# Tuning an antibody Fv against a phage head closure protein

The target was a phage head closure protein from Prevotellamassilia timonensis.

Target sequence: MRAGPMTIKLKLMQPVTTTNRYGEAHTSYKHVRTIWAEQVKMSGSRQEQVAEHFASYAALFRIRSAHPVREHWQVEQLGGYLYNVEAVEPNTRRGLLTLICSRANP

Starting antibody Fv: VH: QVQLQESGAEVMKPGASVKISCKATGYTFTSRYFEWVKQRPGHGLEWIGEINAGKGKTYYNEKFKGKATFTADTSSNTAYMQLSSLTSEDSAVYYCARFVNGNSYWGQGTTLTVSS VL: DIELTQSPATLSVTPGDSVSLSCRASQSIIAILHWYQQKSHESPRLLIKYAKTLLSGIPSRFSGSGSGTDFTLSINSVETEDFGMYFCQQNLNGGLTFGGGTKLEIK

This is the structural model for those sequences.
Amino acid sequence: MRAGPMTIKLKLMQPVTTTNRYGEAHTSYKHVRTIWAEQVKMSGSRQEQVAEHFASYAALFRIRSAHPVREHWQVEQLGGYLYNVEAVEPNTRRGLLTLICSRANP
Amino acid sequence: QVQLQESGAEVMKPGASVKISCKATGYTFTSRYFEWVKQRPGHGLEWIGEINAGKGKTYYNEKFKGKATFTADTSSNTAYMQLSSLTSEDSAVYYCARFVNGNSYWGQGTTLTVSS
Amino acid sequence: DIELTQSPATLSVTPGDSVSLSCRASQSIIAILHWYQQKSHESPRLLIKYAKTLLSGIPSRFSGSGSGTDFTLSINSVETEDFGMYFCQQNLNGGLTFGGGTKLEIK
């Protein structure tokens, strides 16, 4: 894998949990900011297969580490899909994070 | 809730073929992958391959190409795996599985015994 | 192909002990590593996804750590229900790979 220019935009969506007057928890998402990201291409013989595995991870995004994103957030690719953030992996040597994402089915 | 029910145990002769079924209930069958996994004592779990039941698209572990063939019937919510030219090496428990929304669902396993 | 090597093959412990199970990948899988438990005569059950995220309903005595090539499943204060087989699994590219398993057994 190689670092390319960040050419896609992601809306960072923070989970917000509220409780109604009956005590029921409800999760919604708040747009925090829109950032530049790189969609990381994986090496290997089955790139097409990985892109179609909806029940596993569906995308890897590389972002700058200063952005406030964690597991259980969503990210929305402008011109693309909505994703759940399954894991956030730091690259401490480069000030970057890798987001491991699955497709959300809104 | 998602449930996977596999067909019953089979005893087969070398050289024969067998077809194992996996019926899904409690969830829409289409556009999701079904995984097939082999388990032998001493060999752990081996991924055989997968089928996207809605699109019919299949992927096979190279080790099992020519051995396993996947099909699906969306009207009955059932996936199938056929194993051909059976040998004693094919004696194992075979699982179907689905990985959905960050969770896993497994059939109960189908025991296949190939004896001469 | 990505290989997963689990060690040790067998852990013999007394209930109340704390243990760690190792899974090593032949090349980096980032954190796309999942842990399963399989009890005798049962199907596998997913415990941990993406190296460290516990599934709902899994006791907090289970935890996962690691990234890249080296991963650990830890059980703090083993209970009698925890004995069985443990497998790691990756799905970064080219399909799924399982480790050979670690048997957790009563001493």

Numbering runs sequentially along each chain shown, and antibody residues are labelled heavy or light. All structures were generated by a model and all binding effects predicted by scoring them, so nothing here was measured.

The site had a helical stretch, including target Q49, E52, H53 and Y57, and a strand surface carrying target E86, E89 and I100. At the start, the heavy chain met the helical stretch, while the light chain reached from its end across the strands. Each candidate made one substitution in the baseline, the best design up to that point.

## Heavy F99E

Heavy F99, in CDR-H3, only grazed target A55. With glutamate there, the candidate ranked about level with the baseline and was not kept. The new side chain packed against target S56 and hydrogen-bonded to its backbone, but heavy Y59 lost its hydrogen bond to target E52. The two changes may have cancelled out.

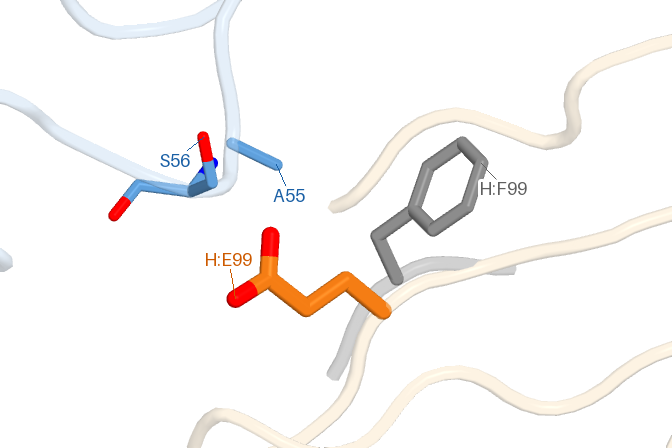
Heavy F99E beside target A55 and S56, with the old side chain in gray, the new one in orange and target residues in blue. Here and below, any dashes link polar atoms that lie close in one sampled model; the description keeps to bonds found in a majority of the models.

## Light Y50K

In CDR-L2, light Y50 lay against target E86 and I100. Replacing it with lysine brought a large predicted loss, and tyrosine stayed. The complex could not be modelled with confidence, so the new contacts are unknown. A flexible, charged chain was probably a poor replacement for a broad ring over target I100, even with an acid nearby.

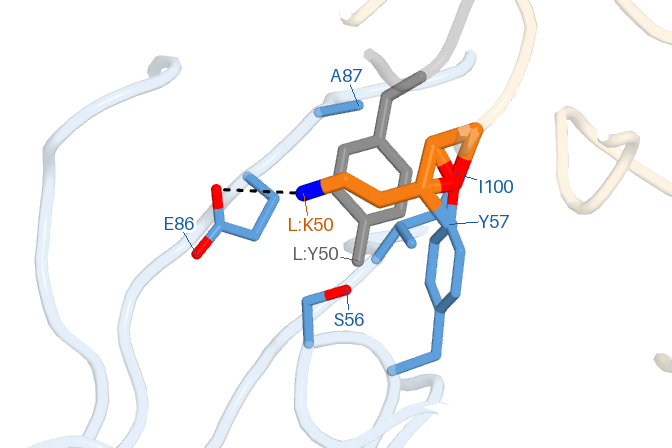
Light Y50K with target S56, Y57, E86, A87 and I100.

## Heavy E50Q

Heavy E50, in CDR-H2, leaned on target H53 and hydrogen-bonded to it. Its neutral counterpart, glutamine, scored about the same, leaving the baseline unchanged. It only brushed the histidine. Elsewhere, heavy K57 and Y59 lost polar links to target E52, while heavy T30 reached target P106. The original charge appeared dispensable.

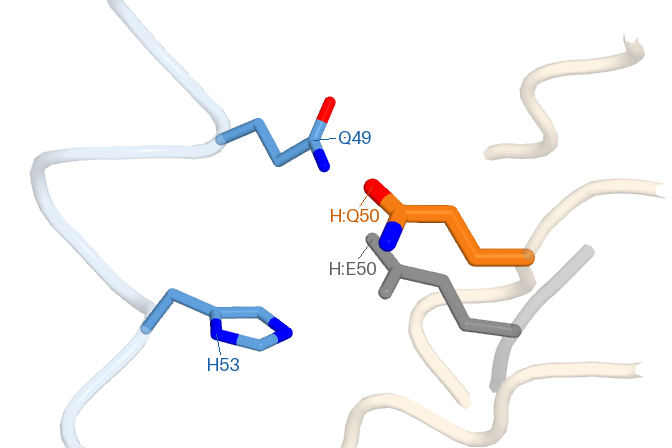
Heavy E50Q near target Q49 and H53.

## Light K49R

The framework residue light K49 formed a salt bridge with target E86. Arginine made no appreciable predicted difference and was not adopted. It kept the bridge, suggesting that either positive side chain could serve. The pose shifted, and heavy K55 replaced heavy K57 as the salt-bridge partner of target E52.

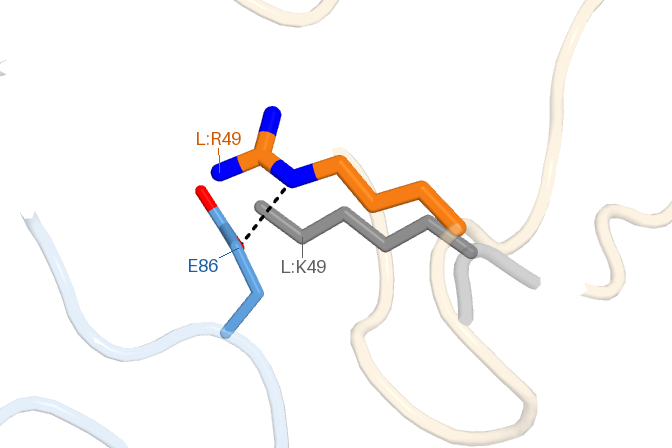
Light K49R and target E86.

## Light G94S

Light G94, in CDR-L3, made glancing contact with target Q49 and V50. The serine candidate ranked alongside the baseline and was set aside. In a shifted pose, serine merely skimmed target R46, so its hydroxyl seemed to find no useful partner.

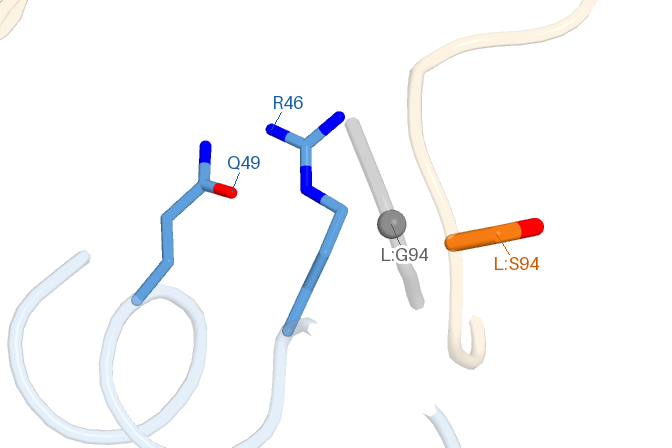
Light G94S with target R46 and Q49.

## Light A31L

In CDR-L1, light A31 rested against target E89. Enlarging it to leucine left the prediction essentially unchanged, so alanine remained. Leucine reached target A87 as well as E89, but heavy E50 stopped packing against target H53, which may have offset the added contact.

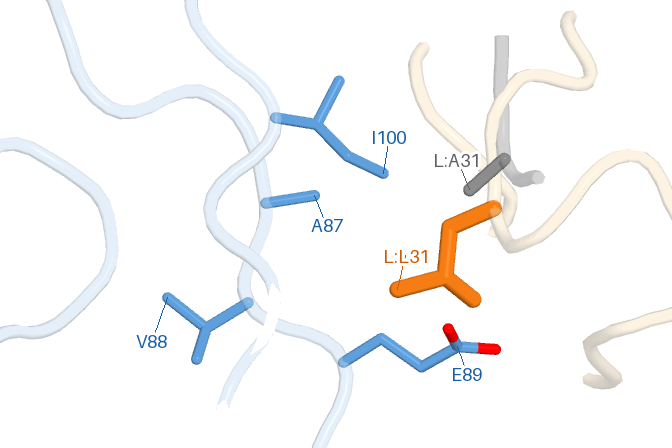
Light A31L beside target A87, V88, E89 and I100.

## Heavy Y33N

Heavy Y33, in CDR-H1, packed against target E52 and H53. The smaller asparagine scored on a par with it and was not carried forward. It made only faint contact with target H53, and heavy Y59 lost its hydrogen bond to target E52. The contacts do not explain why these losses cost so little.

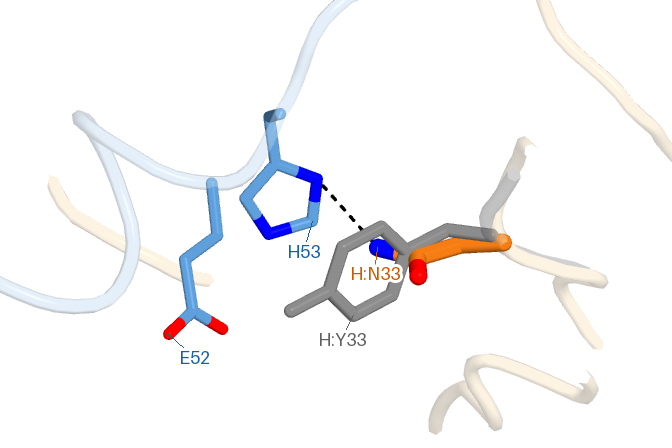
Heavy Y33N with target E52 and H53.

## Heavy R32G

The neighbouring heavy R32 had no consistent contact with the target. Cutting it back to glycine produced neither a predicted gain nor a loss, and the baseline stood. The pose moved, but glycine found no lasting contact either, suggesting that this side chain contributed little.

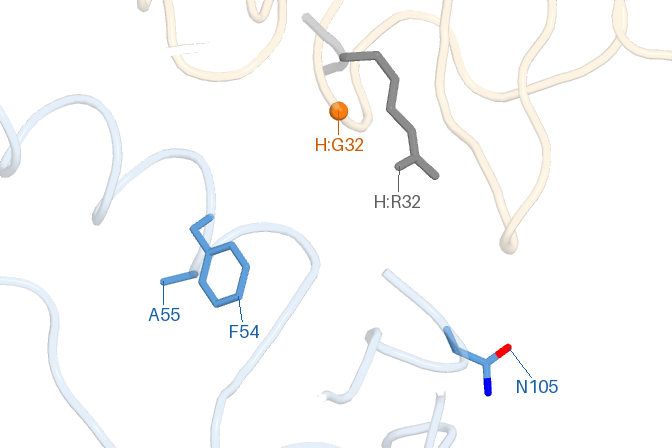
Heavy R32G with target F54, A55 and N105.

## Heavy F99Y

This candidate added a hydroxyl to heavy F99, the ring that grazed target A55. It ranked much like the baseline and was not retained. Tyrosine sat more firmly against target A55, while heavy Y59 lost its hydrogen bond to target E52. As with glutamate, a local contact seemed to be traded for one elsewhere.

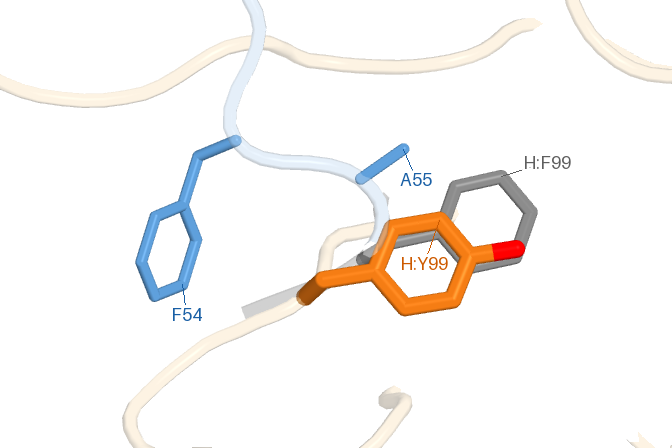
Heavy F99Y beside target F54 and A55.

## Heavy E50F

Heavy E50, the hydrogen-bond partner of target H53, was next changed to phenylalanine. This candidate outperformed the baseline in silico and took its place.

The ring packed against target V50 and H53. As the pose shifted, heavy E35 took over hydrogen bonding to the histidine, heavy K55 formed a salt bridge with target E52, and heavy F29 met target P106. Some contacts were lost, including those of heavy Y33 and Y59 with target E52. Since glutamine had removed the charge without benefit, the gain likely came from the added nonpolar surface and the rearrangement around it.

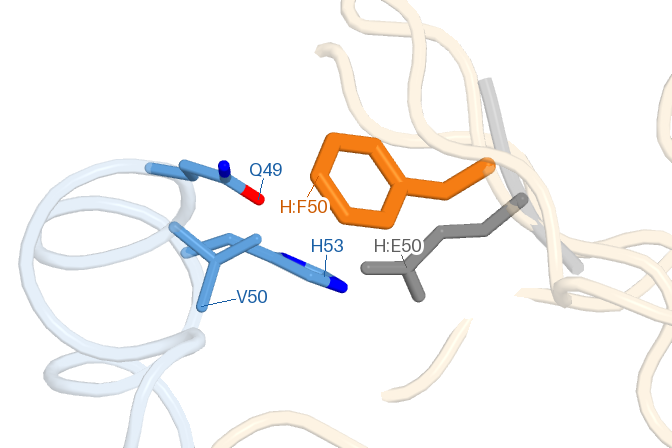
Heavy E50F with target Q49, V50 and H53.

## Heavy N101R

In CDR-H3, heavy N101 lightly touched target S102, R103 and N105. Arginine scored about even with the new baseline and was left out. It lay against target P106, heavy Y59 met target Q49, and the backbone of light G94 hydrogen-bonded to target R46. Why these additions brought no advantage is unclear from the contacts.

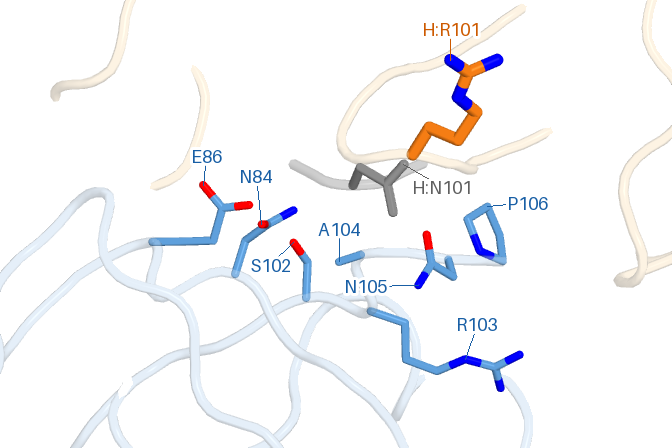
Heavy N101R with target N84, E86 and S102 through P106.

## Light L92A

Light L92, in CDR-L3, sat against target M42. Trimming it to alanine gave a predicted gain, and the substitution joined heavy E50F in the baseline.

The alanine's backbone hydrogen-bonded to target R46, and light I30 now packed against target M42. Heavy Y59 gained contact with target Q49, while heavy F29 left target P106. A smaller side chain may have let the light-chain loops settle closer, with a neighbour covering the methionine.

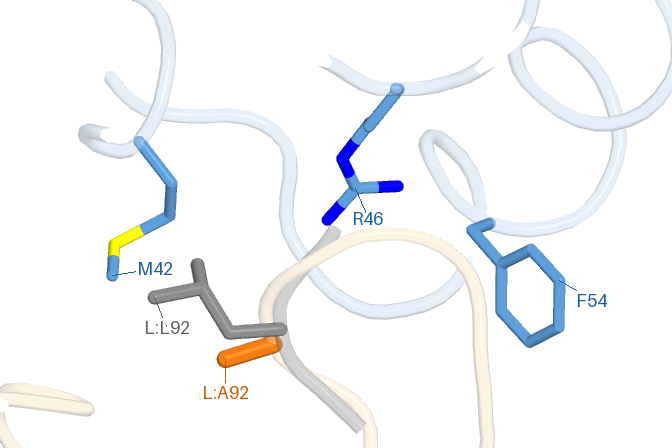
Light L92A near target M42, R46 and F54.

## Heavy E35L

Heavy E35, in CDR-H1, now supplied a hydrogen bond to target H53. With leucine in its place, the candidate ranked lower and was dropped. Leucine packed against target F54, and the pose shifted, adding light-chain contacts around target S56 and Y57 but removing heavy-chain contacts with target Q47 and N105. A leucine side chain cannot hydrogen-bond, so the histidine had probably lost a useful polar partner.

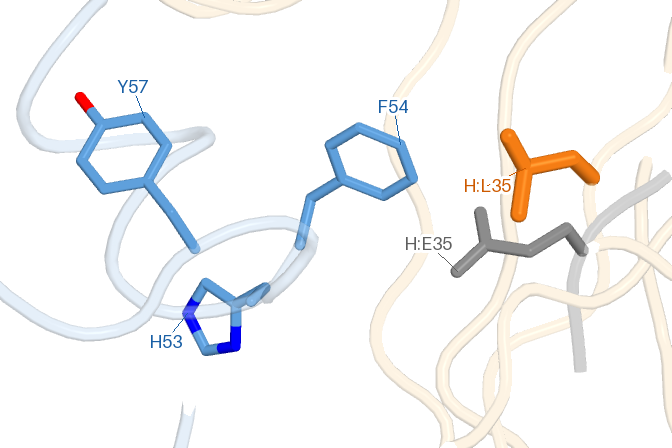
Heavy E35L with target H53, F54 and Y57.

## Light A92H

Light A92, whose backbone bonded to target R46, was changed to histidine. The result was expected to be a weaker binder, so alanine stayed. Histidine packed against target M42, as leucine had, and both the backbone bond and the contact between light I30 and target M42 disappeared. With two chemically different, larger residues behaving alike, bulk was the likely problem.

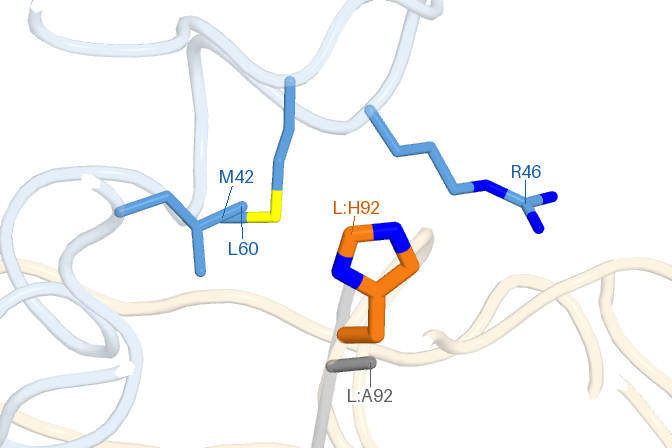
Light A92H beside target M42, R46 and L60.

## Light Y50D

Light Y50 still covered target E86 and I100, and now also hydrogen-bonded to the backbone of target Y57. Aspartate scored far below the baseline and was discarded. No reliable pose emerged. Repulsion from target E86 may have contributed, but lysine had also fared badly, making loss of the tyrosine ring the simpler explanation.

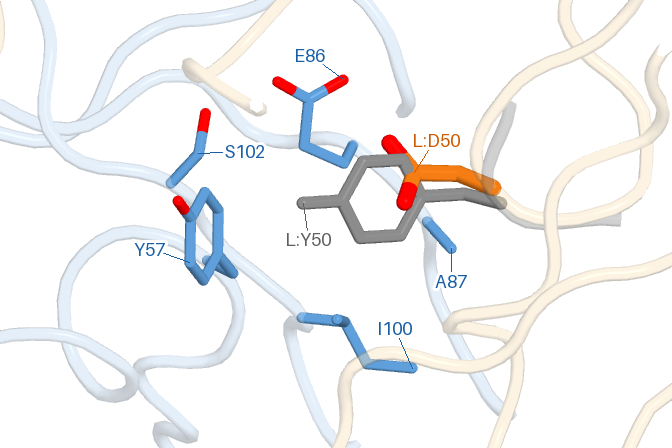
Light Y50D laid onto the earlier design's pose, with target Y57, E86, A87, I100 and S102.

## Heavy Y33K

In this baseline, heavy Y33 rested on target H53. Lysine underperformed in silico and was not kept. It still touched the histidine, but the pose shifted, gaining packing at target Y57 and losing contacts with target Q47, L60 and N105. Asparagine had been tolerated, so the cause may have been lysine's charge or length, or a greater reliance on the ring in the newer baseline.

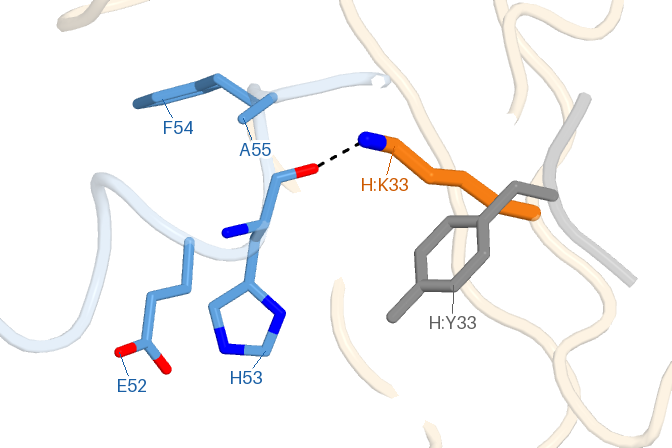
Heavy Y33K with target E52, H53, F54 and A55.

## Light L96W

Light L96, in CDR-L3, packed against target F54. The tryptophan candidate ranked higher and became the baseline. The new ring itself only brushed target H53, but heavy N101 gained a hydrogen bond to target N84, and the backbone of light G94 gained one to target Y57. The benefit was probably indirect, perhaps from the bulky ring repositioning nearby loops.

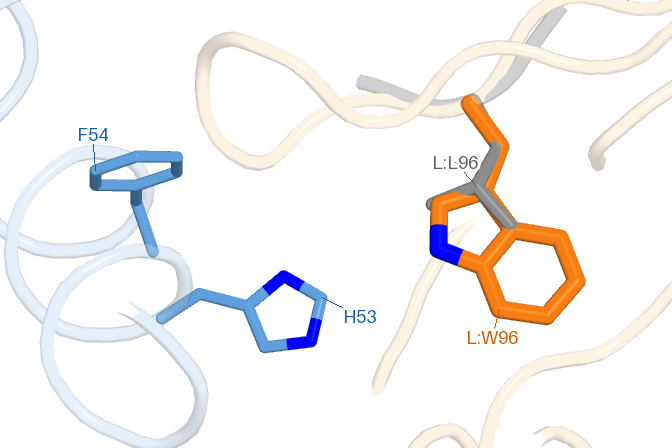
Light L96W near target H53 and F54.

## Heavy E50F, light L92A and light L96W together

The best design carried these three substitutions. It ranked far higher than the starting Fv, and its interface was predicted with confidence.

Final sequence: VH: QVQLQESGAEVMKPGASVKISCKATGYTFTSRYFEWVKQRPGHGLEWIGFINAGKGKTYYNEKFKGKATFTADTSSNTAYMQLSSLTSEDSAVYYCARFVNGNSYWGQGTTLTVSS VL: DIELTQSPATLSVTPGDSVSLSCRASQSIIAILHWYQQKSHESPRLLIKYAKTLLSGIPSRFSGSGSGTDFTLSINSVETEDFGMYFCQQNANGGWTFGGGTKLEIK

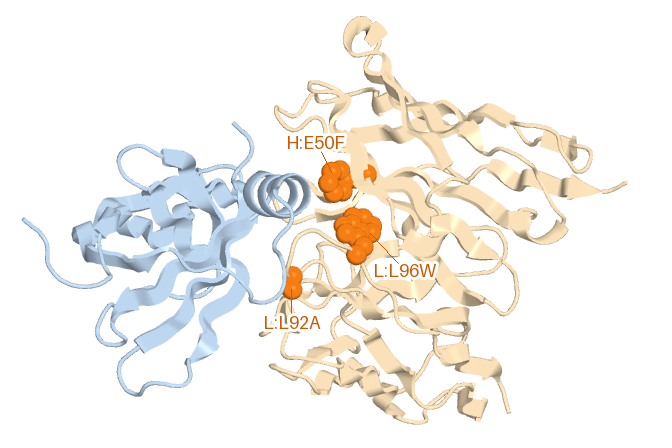
The whole final complex, with the target in pale blue, the binder in pale orange and side chains that differ from the start as orange spheres.

## What this target wants from a binder

Along the helical stretch, the predictions favored aromatic packing with polar support. Heavy F50 covered target Q49, V50 and H53, joined by heavy Y33 and Y59, while heavy E35 hydrogen-bonded to the histidine. Heavy K55 and K57 paired with target E52, though neither was varied.

On the strands, the strongest preference was for tyrosine at light 50, against target E86 and I100. Beside it, either lysine or arginine at light 49 could bridge to target E86. In CDR-L3, the predictions favored a small residue at light 92, apparently leaving room for light I30 on target M42, and tryptophan over leucine at light 96.

The substitutions to avoid, by these predictions, were a charged residue at light 50, a bulky one at light 92, leucine at heavy 35 and lysine at heavy 33. Added local contact often left the ranking unchanged, whereas each predicted gain came with new contacts beyond the substituted residue, so a substitution is best judged across the whole modelled interface.